A helical minibinder against a bacterial Knr4/Smi1-like protein

The surface covered by the binder lay on a bacterial Knr4/Smi1-like domain-containing protein. Its helical part presented tyrosines among charged, mostly acidic side chains, while the surrounding loops offered a phenylalanine, a methionine and several glycines. The binder was a 64-residue miniprotein with two helices. No affinity was measured, and every structure and binding outcome described here is a prediction.

Target sequence: MNRYELETLYTLNDPATSQAIKMLPLKWHSSYSSYIQFLELSNGLFGDEITLLEAEDIQQRNIDYEVQEYLPNFLMIGDNGGGIAILMDNKEQNIFAVGMGVMSEDSLEKISSSLEEFLLVKKGMFNY

Starting binder sequence: SKSFPELSPDEQRKVAKAAAFVVLGYLDYIDDLLKRIGSAGAEVARGEVQEMQEATKELIQALK

Structure prediction before any mutation:
């Protein structure tokens, strides 16, 4: 996955600064490495179907939504602008959707096997 | 499915909190749209949205 491929589908930002990435938890470089690698290409993104979070916002956003209280093995990385959260799991970095009002493992739907597949093959589209 | 009066007090609180999370989600989206618009009027409007985001977060905390 590269910046040229993303630019055809999404509105990108400048890559996240090294300082912004360093402020993220050290464990995310293994647990959520594909999100970190994405930030090195673009500091979040905006698309017709989804928005992905900026490095500066993602920690507070997960606190505000209490994500880890309900879903301790997941990170909210974005949303669809319609009440659906987009999350990454900390083991295989699969992509999931869940309603913001029903954050629970029983309500999670796997929507992609990777961030690259989700963004480039599925183009941020999913059923939920 | 249970109707709202059939829910326990704790379940009723969770329904209200769930709605507040959805509201917060839409406010975050509106703020992002206004940021992308980028006009002086949009930046003033972002101030209004940010107040609503803060109030919604306080509501979520009150419903814990």
């Amino acid at each position: 996955m590269n910046r040229y491929e993303l630019e055809t589908l999404y509105t990108l930002n400048d890559p996240a600064t090294s300082q912004a990435i360093k402020m993220l938890p050290l464990k995310w470089h293994s647990s959520y490495s594909s999100y970190i690698q994405f930030l090195e290409l673009s500091n979040g993104l905006f698309g017709d179907e989804i928005t992905l979070l900026e490095a500066e916002d993602i920690q507070q956003r997960n606190i505000d939504y209490e994500v880890q209280e309900y879903l301790p093995n997941f990170l909210m990385i974005g949303d669809n602008g319609g009440g659906i959260a987009i999350l990454m799991d900390n083991k295989e970095q699969n992509i999931f959707a869940v309603g913001m009002g029903v954050m629970s493992e029983d309500s999670l739907e796997k929507i992609s096997s990777s961030l690259e597949e989700f963004l480039l093959v599925k183009k941020g589209m999913f059923n939920y | 499915s249970k109707s709202f009066p059939e829910l326990s007090p704790d379940e009723q609180r969770k329904v209200a909190k769930a709605a507040a999370f959805v509201v917060l989600g839409y406010l975050d989206y509106i703020d992002d749209l206004l940021k992308r618009i980028g006009s002086a009027g949009a930046e003033v409007a972002r101030g209004e949205v940010q107040e609503m985001q803060e109030a919604t977060k306080e509501l979520i905390q009150a419903l814990k």

The binder's first helix supplied most of the starting interface. Its F21, L24, G25 and D28 gathered around target Y65, and its Y29, D32, L33 and R36 lay against target F46. Binder K17, K57 and K64 paired with the acidic patch at target D64 and E66. Each step applied one or two replacements to the working design, meaning the best design so far, and was judged against it.

In step 1, A18H/K57H was predicted to weaken binding. Binder A18 had rested on target G101, and histidine reached target Y70 and M103 as well. Binder H57 stayed against target D64 but lacked the lysine's salt bridge. Losing that charge pair may have outweighed the added contact, although the replacements were not tested separately.

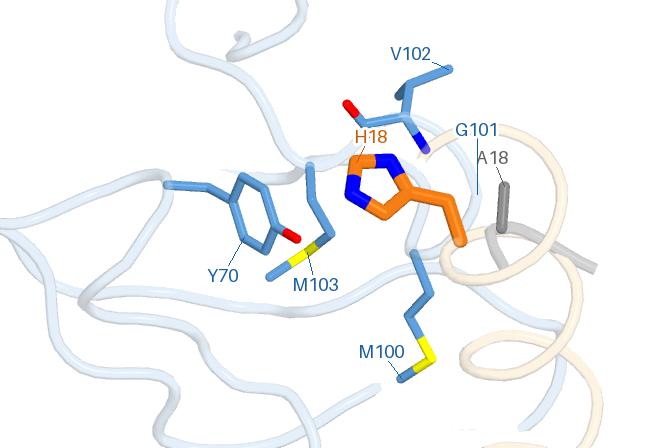
A18H beside target Y70, G101 and M103, with the old side chain in gray, the new one in orange and target residues in blue. Only one of the repeated predictions is pictured each time, with dashes for its possible hydrogen bonds; a bond that most other predictions lack is treated as absent in the text.

For F21W, in step 2, the computed result was a loss. Tryptophan kept the phenylalanine's contacts with target Y65 and E66, reached target Y70 and hydrogen-bonded to the backbone of target D64. Farther along the helix, however, binder D32 left target F46, suggesting that the larger ring altered how the helix sat.

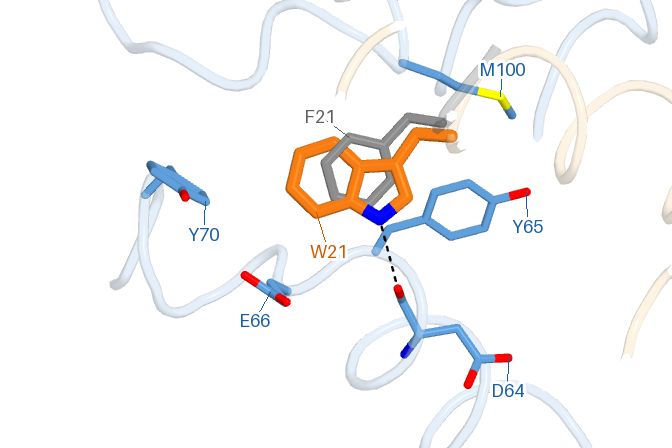
F21W with target D64, Y65, E66 and Y70.

In the modelled complex of step 3, the V22H/K64N variant bound less favorably than the working design. Binder V22 had only grazed target G101, whereas histidine lay against target M100 and G101 and bonded to the latter's backbone. Neutral N64 gave up the lysine's salt bridge to target E66, a plausible cost for the pair.

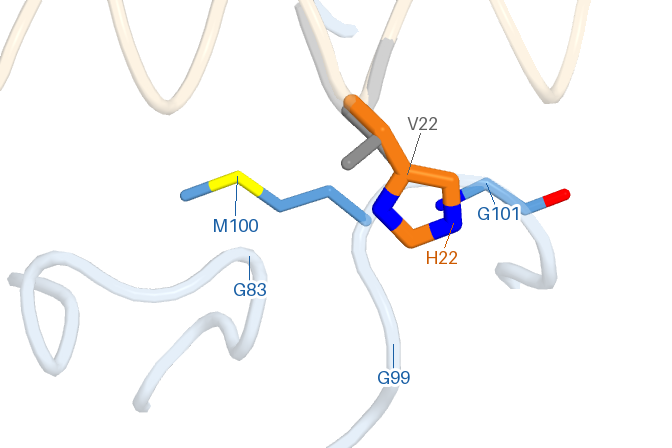
V22H near target M100 and G101.

In step 4, D28M greatly weakened predicted binding. The aspartate had formed a salt bridge with target R61 and a hydrogen bond with target Y65. Methionine touched both but made neither bond, and the binder also lost the L24 backbone bond to target Y65 and the K64 salt bridge to target E66. Nonpolar contact appeared to be a poor substitute for the carboxylate.

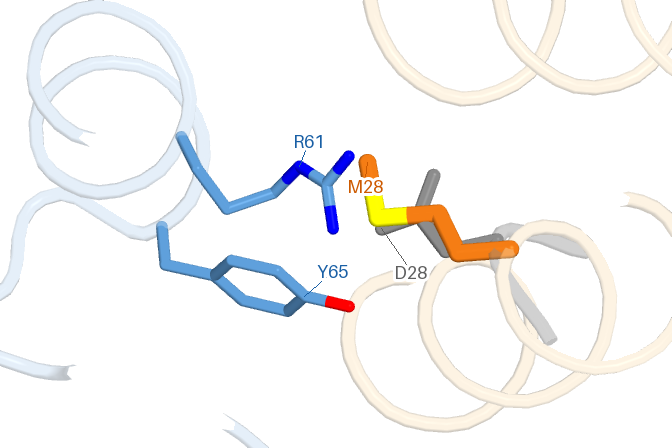
D28M with target R61 and Y65.

The prediction for D32Y/K64E in step 5 was a loss. Binder Y32 lay against target T51, whereas the aspartate had met target F46. Binder E64 put a negative charge beside target E66, turning a salt bridge into a likely repulsion. Either change could have contributed.

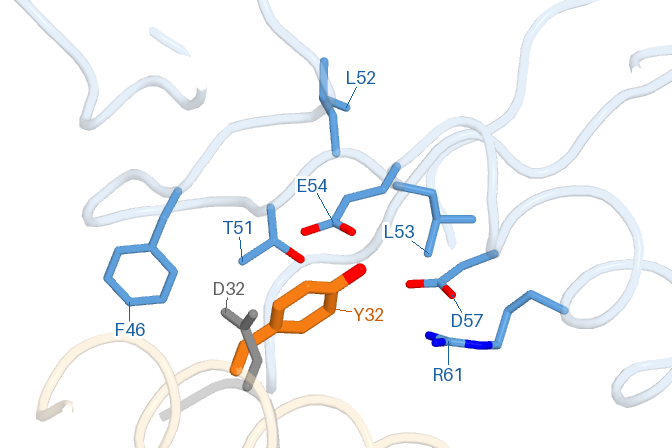
D32Y among target F46, T51, E54 and R61.

The D28Q/Y29L variant of step 6 was modelled as binding far less favorably than the working design. It removed the charge facing target R61 along with the aromatic ring that lay on target F46 and G81. The binder could not be placed reliably, so its new contacts were unknown.

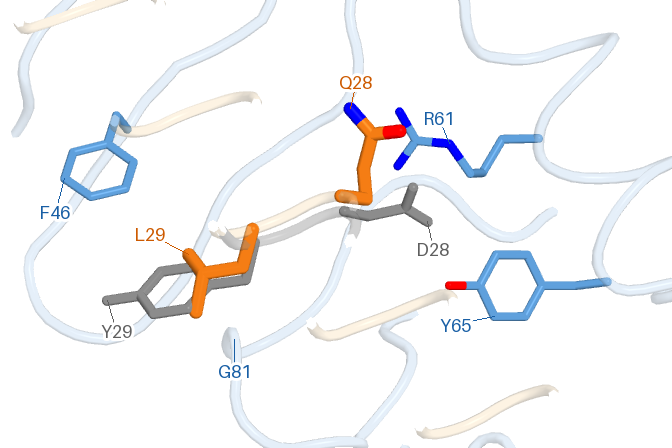
D28Q/Y29L with target F46, R61, Y65 and G81.

In step 7, L24V sharply weakened predicted binding. Leucine had pressed against target Y65 while its backbone hydrogen-bonded to the same residue. The variant gave no trustworthy arrangement to inspect, but valine is shorter and less suited to a helix, and either property might have unsettled this contact.

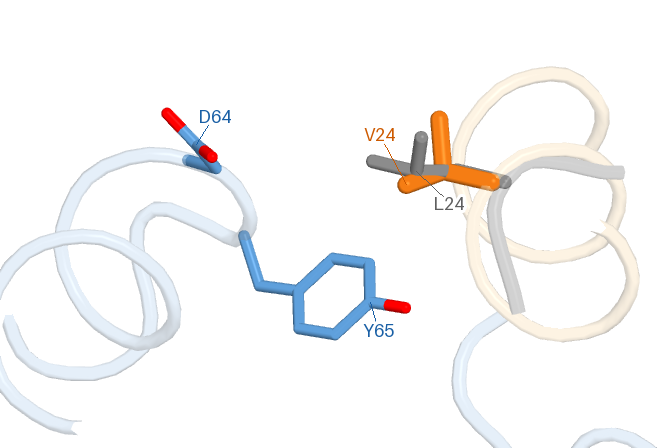
L24V beside target D64 and Y65.

For Y26F/I60R, in step 8, the computed outcome was a large loss. Phenylalanine lacked the hydroxyl with which binder Y26 had bonded to the backbone of target G82, and arginine added length and charge where I60 had only brushed target E66. The binding geometry was uncertain, and this step alone could not separate the two effects.

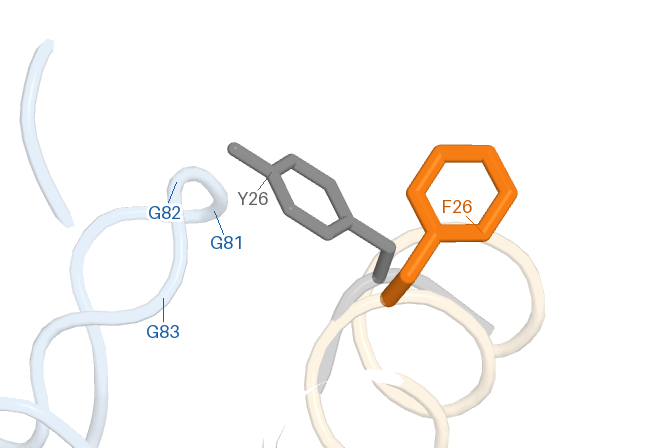
Y26F beside target G81, G82 and G83.

In step 9, the I60M variant was predicted to bind far less favorably than the working design. A marginal contact with target E66 became a marginal one with target D64, and binder D32 left target F46. These small changes did not explain so large a loss.

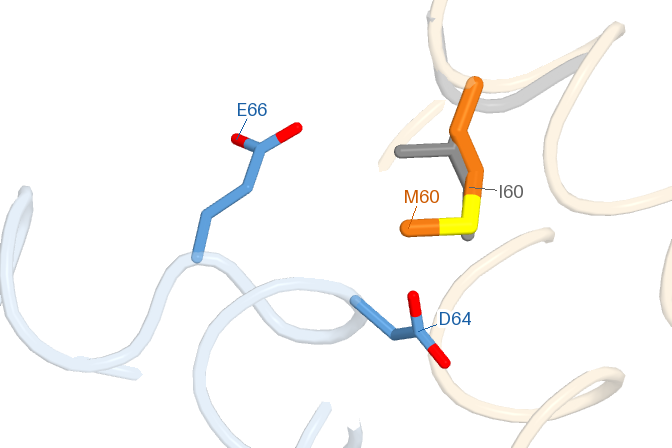
I60M near target D64 and E66.

In step 10, D28E/K64T greatly weakened modelled binding, and no dependable placement emerged. Glutamate kept the charge that had paired with target R61 but held it farther from the helix, while threonine could not replace the salt bridge to target E66. Altered reach, lost charge or both may have been responsible.

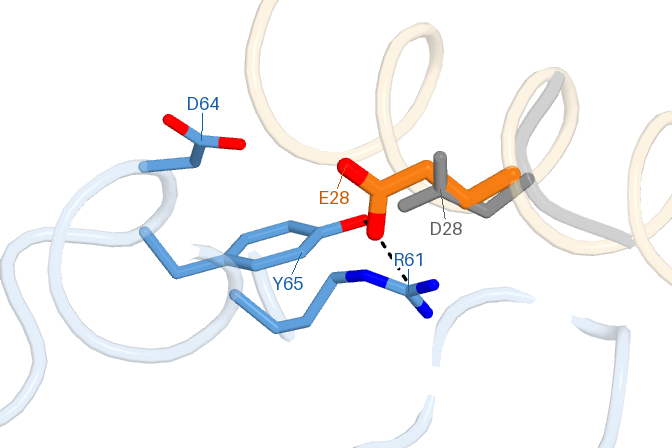
D28E with target R61, D64 and Y65.

The prediction for D32E/M52I in step 11 was a gain. Binder E32 kept the aspartate's contact with target F46 and extended to target T51, as its extra methylene would allow. Binder position 52 had no consistent target contact before or after, though it might have acted through the binder's own fold. The credit belonged to the pair, and both replacements entered the working design.

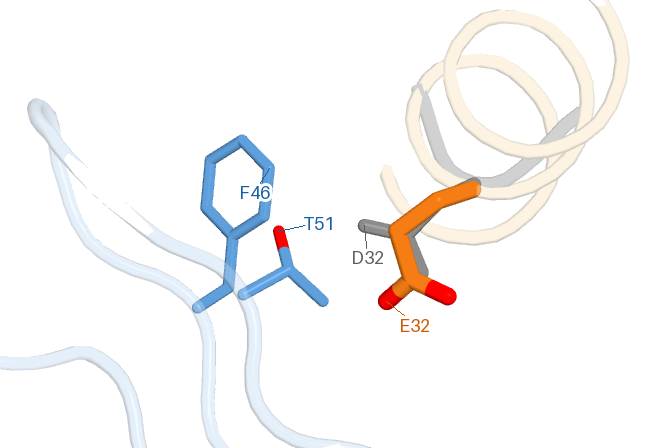
D32E with target F46 and T51.

In the models of step 12, the Y29F/E32K variant bound far less favorably than this new working design. Binder F29 still lay on target F46 and G81, but K32 lost target T51 and scarcely reached F46. The contacts pointed toward the charge reversal, without excluding a role for the missing tyrosine hydroxyl.

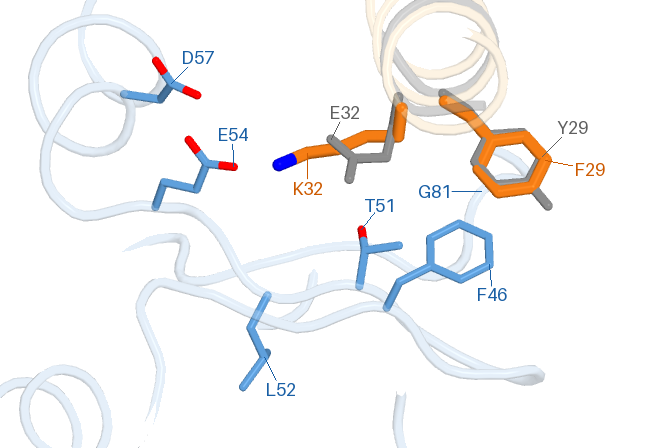
Y29F/E32K with target F46, T51, E54 and G81.

In step 13, A18F/L24D strongly weakened predicted binding. Binder F18 spread from target G101 onto Y70, V102 and M103, while D24 touched and hydrogen-bonded to target Y65 without the former backbone bond. Binder K17 and F21 gained contacts, but E32 left target T51, and D28 lost its packing against target R61 and its bond to Y65 while approaching the like-charged target D79. The helix seemed to have shifted at the expense of its central interactions.

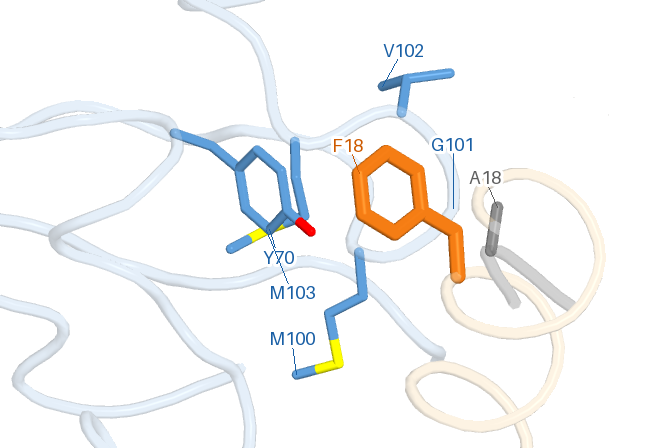
A18F with target Y70, G101, V102 and M103.

For L24Y, in step 14, the computed result was a large loss. Tyrosine stayed against target Y65 and added packing and a hydrogen bond with target D64, but the binder's backbone bond to Y65 disappeared. Together with the valine and aspartate variants, this suggested that leucine's particular shape helped seat the helix on Y65.

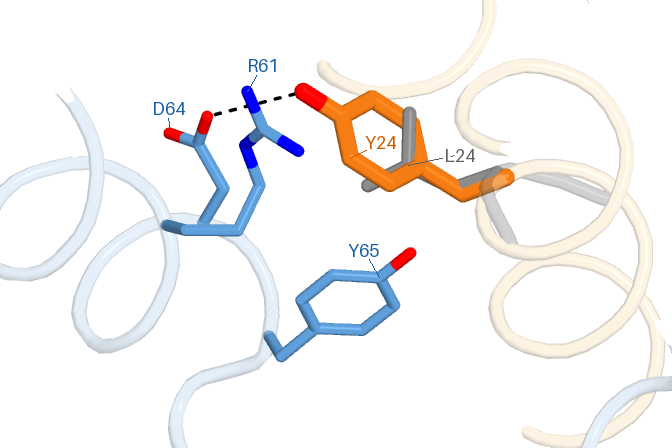
L24Y with target R61, D64 and Y65.

The G25S/Y26F variant of step 15 was predicted to bind more favorably than the working design. Serine preserved the glycine's backbone bond to target Y65 and added contact with target Y65 and M100, perhaps filling a small gap while steadying the helix. Binder F26 remained on target G82 without the hydrogen bond. That bond was thus dispensable here, which cast suspicion on I60R in step 8. Both replacements were carried forward, their separate shares unknown.

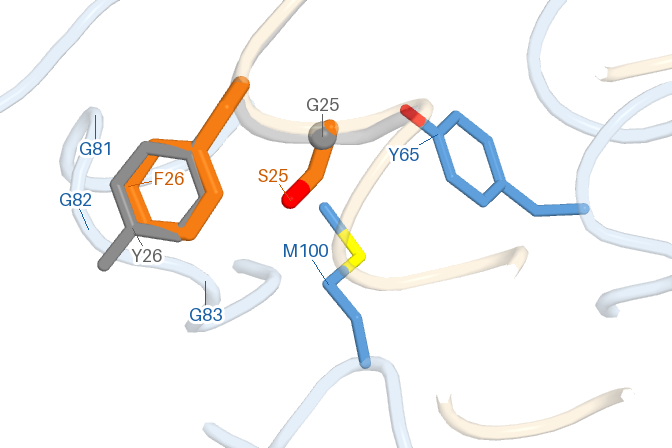
G25S/Y26F with target Y65, G82 and M100.

In step 16, A55E had no appreciable effect on predicted binding. Neither side chain at this site on the binder's second helix made lasting contact with the target, consistent with the neutral result, and alanine was retained.

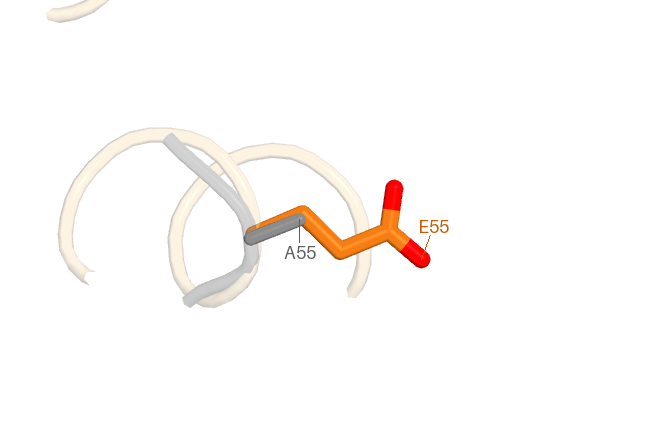
A55E, with no target residue close enough to be drawn.

The modelled outcome for F26L/Y29N in step 17 was a loss. Binder L26 still met target G82, whereas N29 kept target G81 but lost F46. A small polar amide probably replaced the aromatic contact poorly, although the leucine may also have contributed.

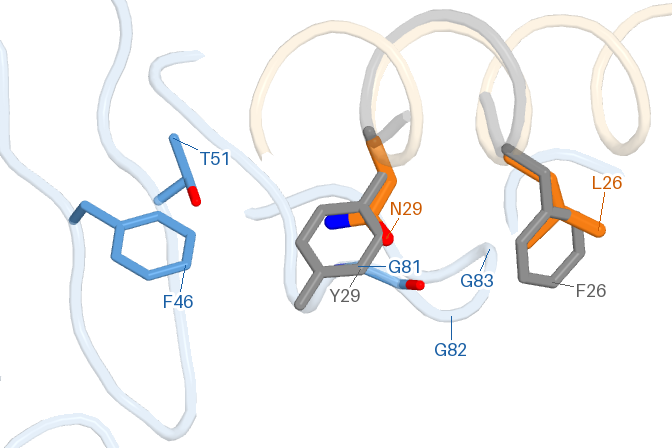
F26L/Y29N with target F46, G81 and G82.

In the computed complex of step 18, the K17R variant bound more favorably than the working design. Arginine maintained the salt bridge to target E66. Elsewhere, binder Q61 gained a hydrogen bond to E66 and binder K64 a salt bridge to target E69, while binder V22 lost a contact with target M100. The broader guanidinium group may have helped organize this polar network, and the replacement was kept.

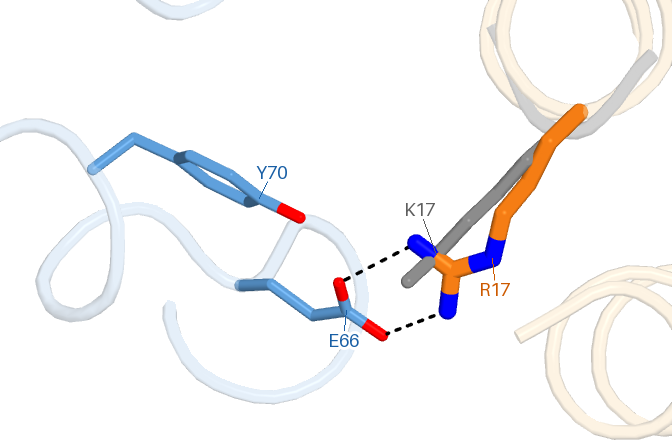
K17R with target E66 and Y70.

In step 19, K64R left predicted binding essentially unchanged. Either residue at the binder's C-terminus formed salt bridges with target E66 and E69, suggesting that charge mattered there more than shape. Lysine stayed.

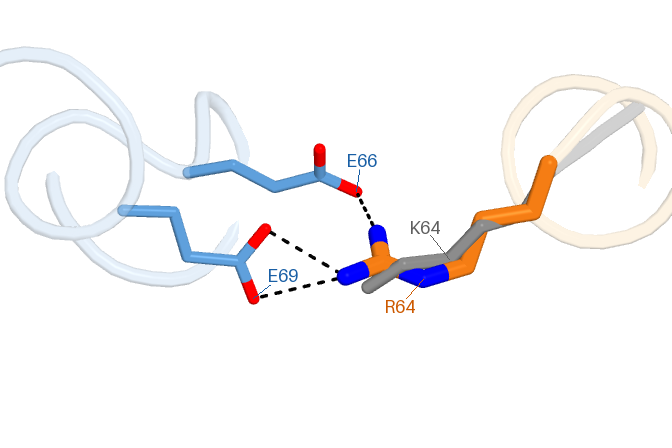
K64R with target E66 and E69.

The best design overall was that of step 18, which carried K17R/G25S/Y26F/D32E/M52I. It was predicted to bind far more favorably than the starting design, with a confidently modelled interface.

Final binder sequence: SKSFPELSPDEQRKVARAAAFVVLSFLDYIDELLKRIGSAGAEVARGEVQEIQEATKELIQALK

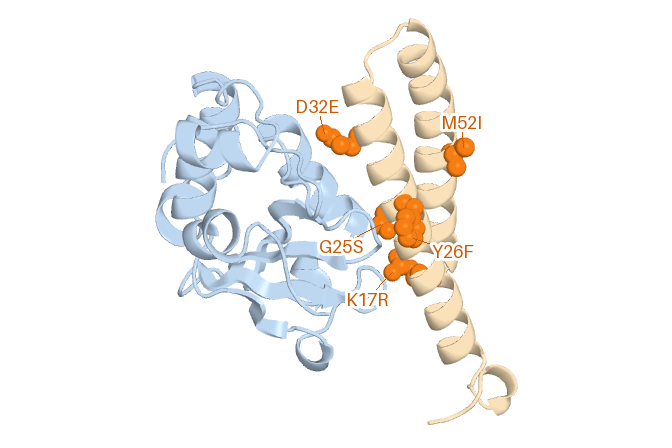
The whole final complex, with the target in pale blue, the binder in pale orange and side chains that differ from the start as orange spheres.

Taken together, the predictions favored a first helix seated closely on target Y65 and F46. Around Y65, they preferred binder F21, L24 and a small residue at 25, with the short carboxylate of D28 linking target R61 and Y65. Around F46, they preferred tyrosine at binder position 29 and glutamate at 32, supported by L33 and R36, while a ring at 26 covered target G82 without needing a hydroxyl. The evidence for positions 25, 26, 29 and 32 came only from paired replacements. The acidic target residues D64, E66 and E69 were best met by positive side chains: arginine at binder position 17, lysine at 57 and either at 64.

The predictions disfavored replacing binder L24, D28 or I60, as well as variants that removed those positive charges or put larger rings at 18, 21 or 22. Added contact often accompanied a predicted loss when an existing salt bridge or backbone hydrogen bond was given up. The favored changes were modest ones that extended the fit while preserving the bonds to target R61, Y65 and E66.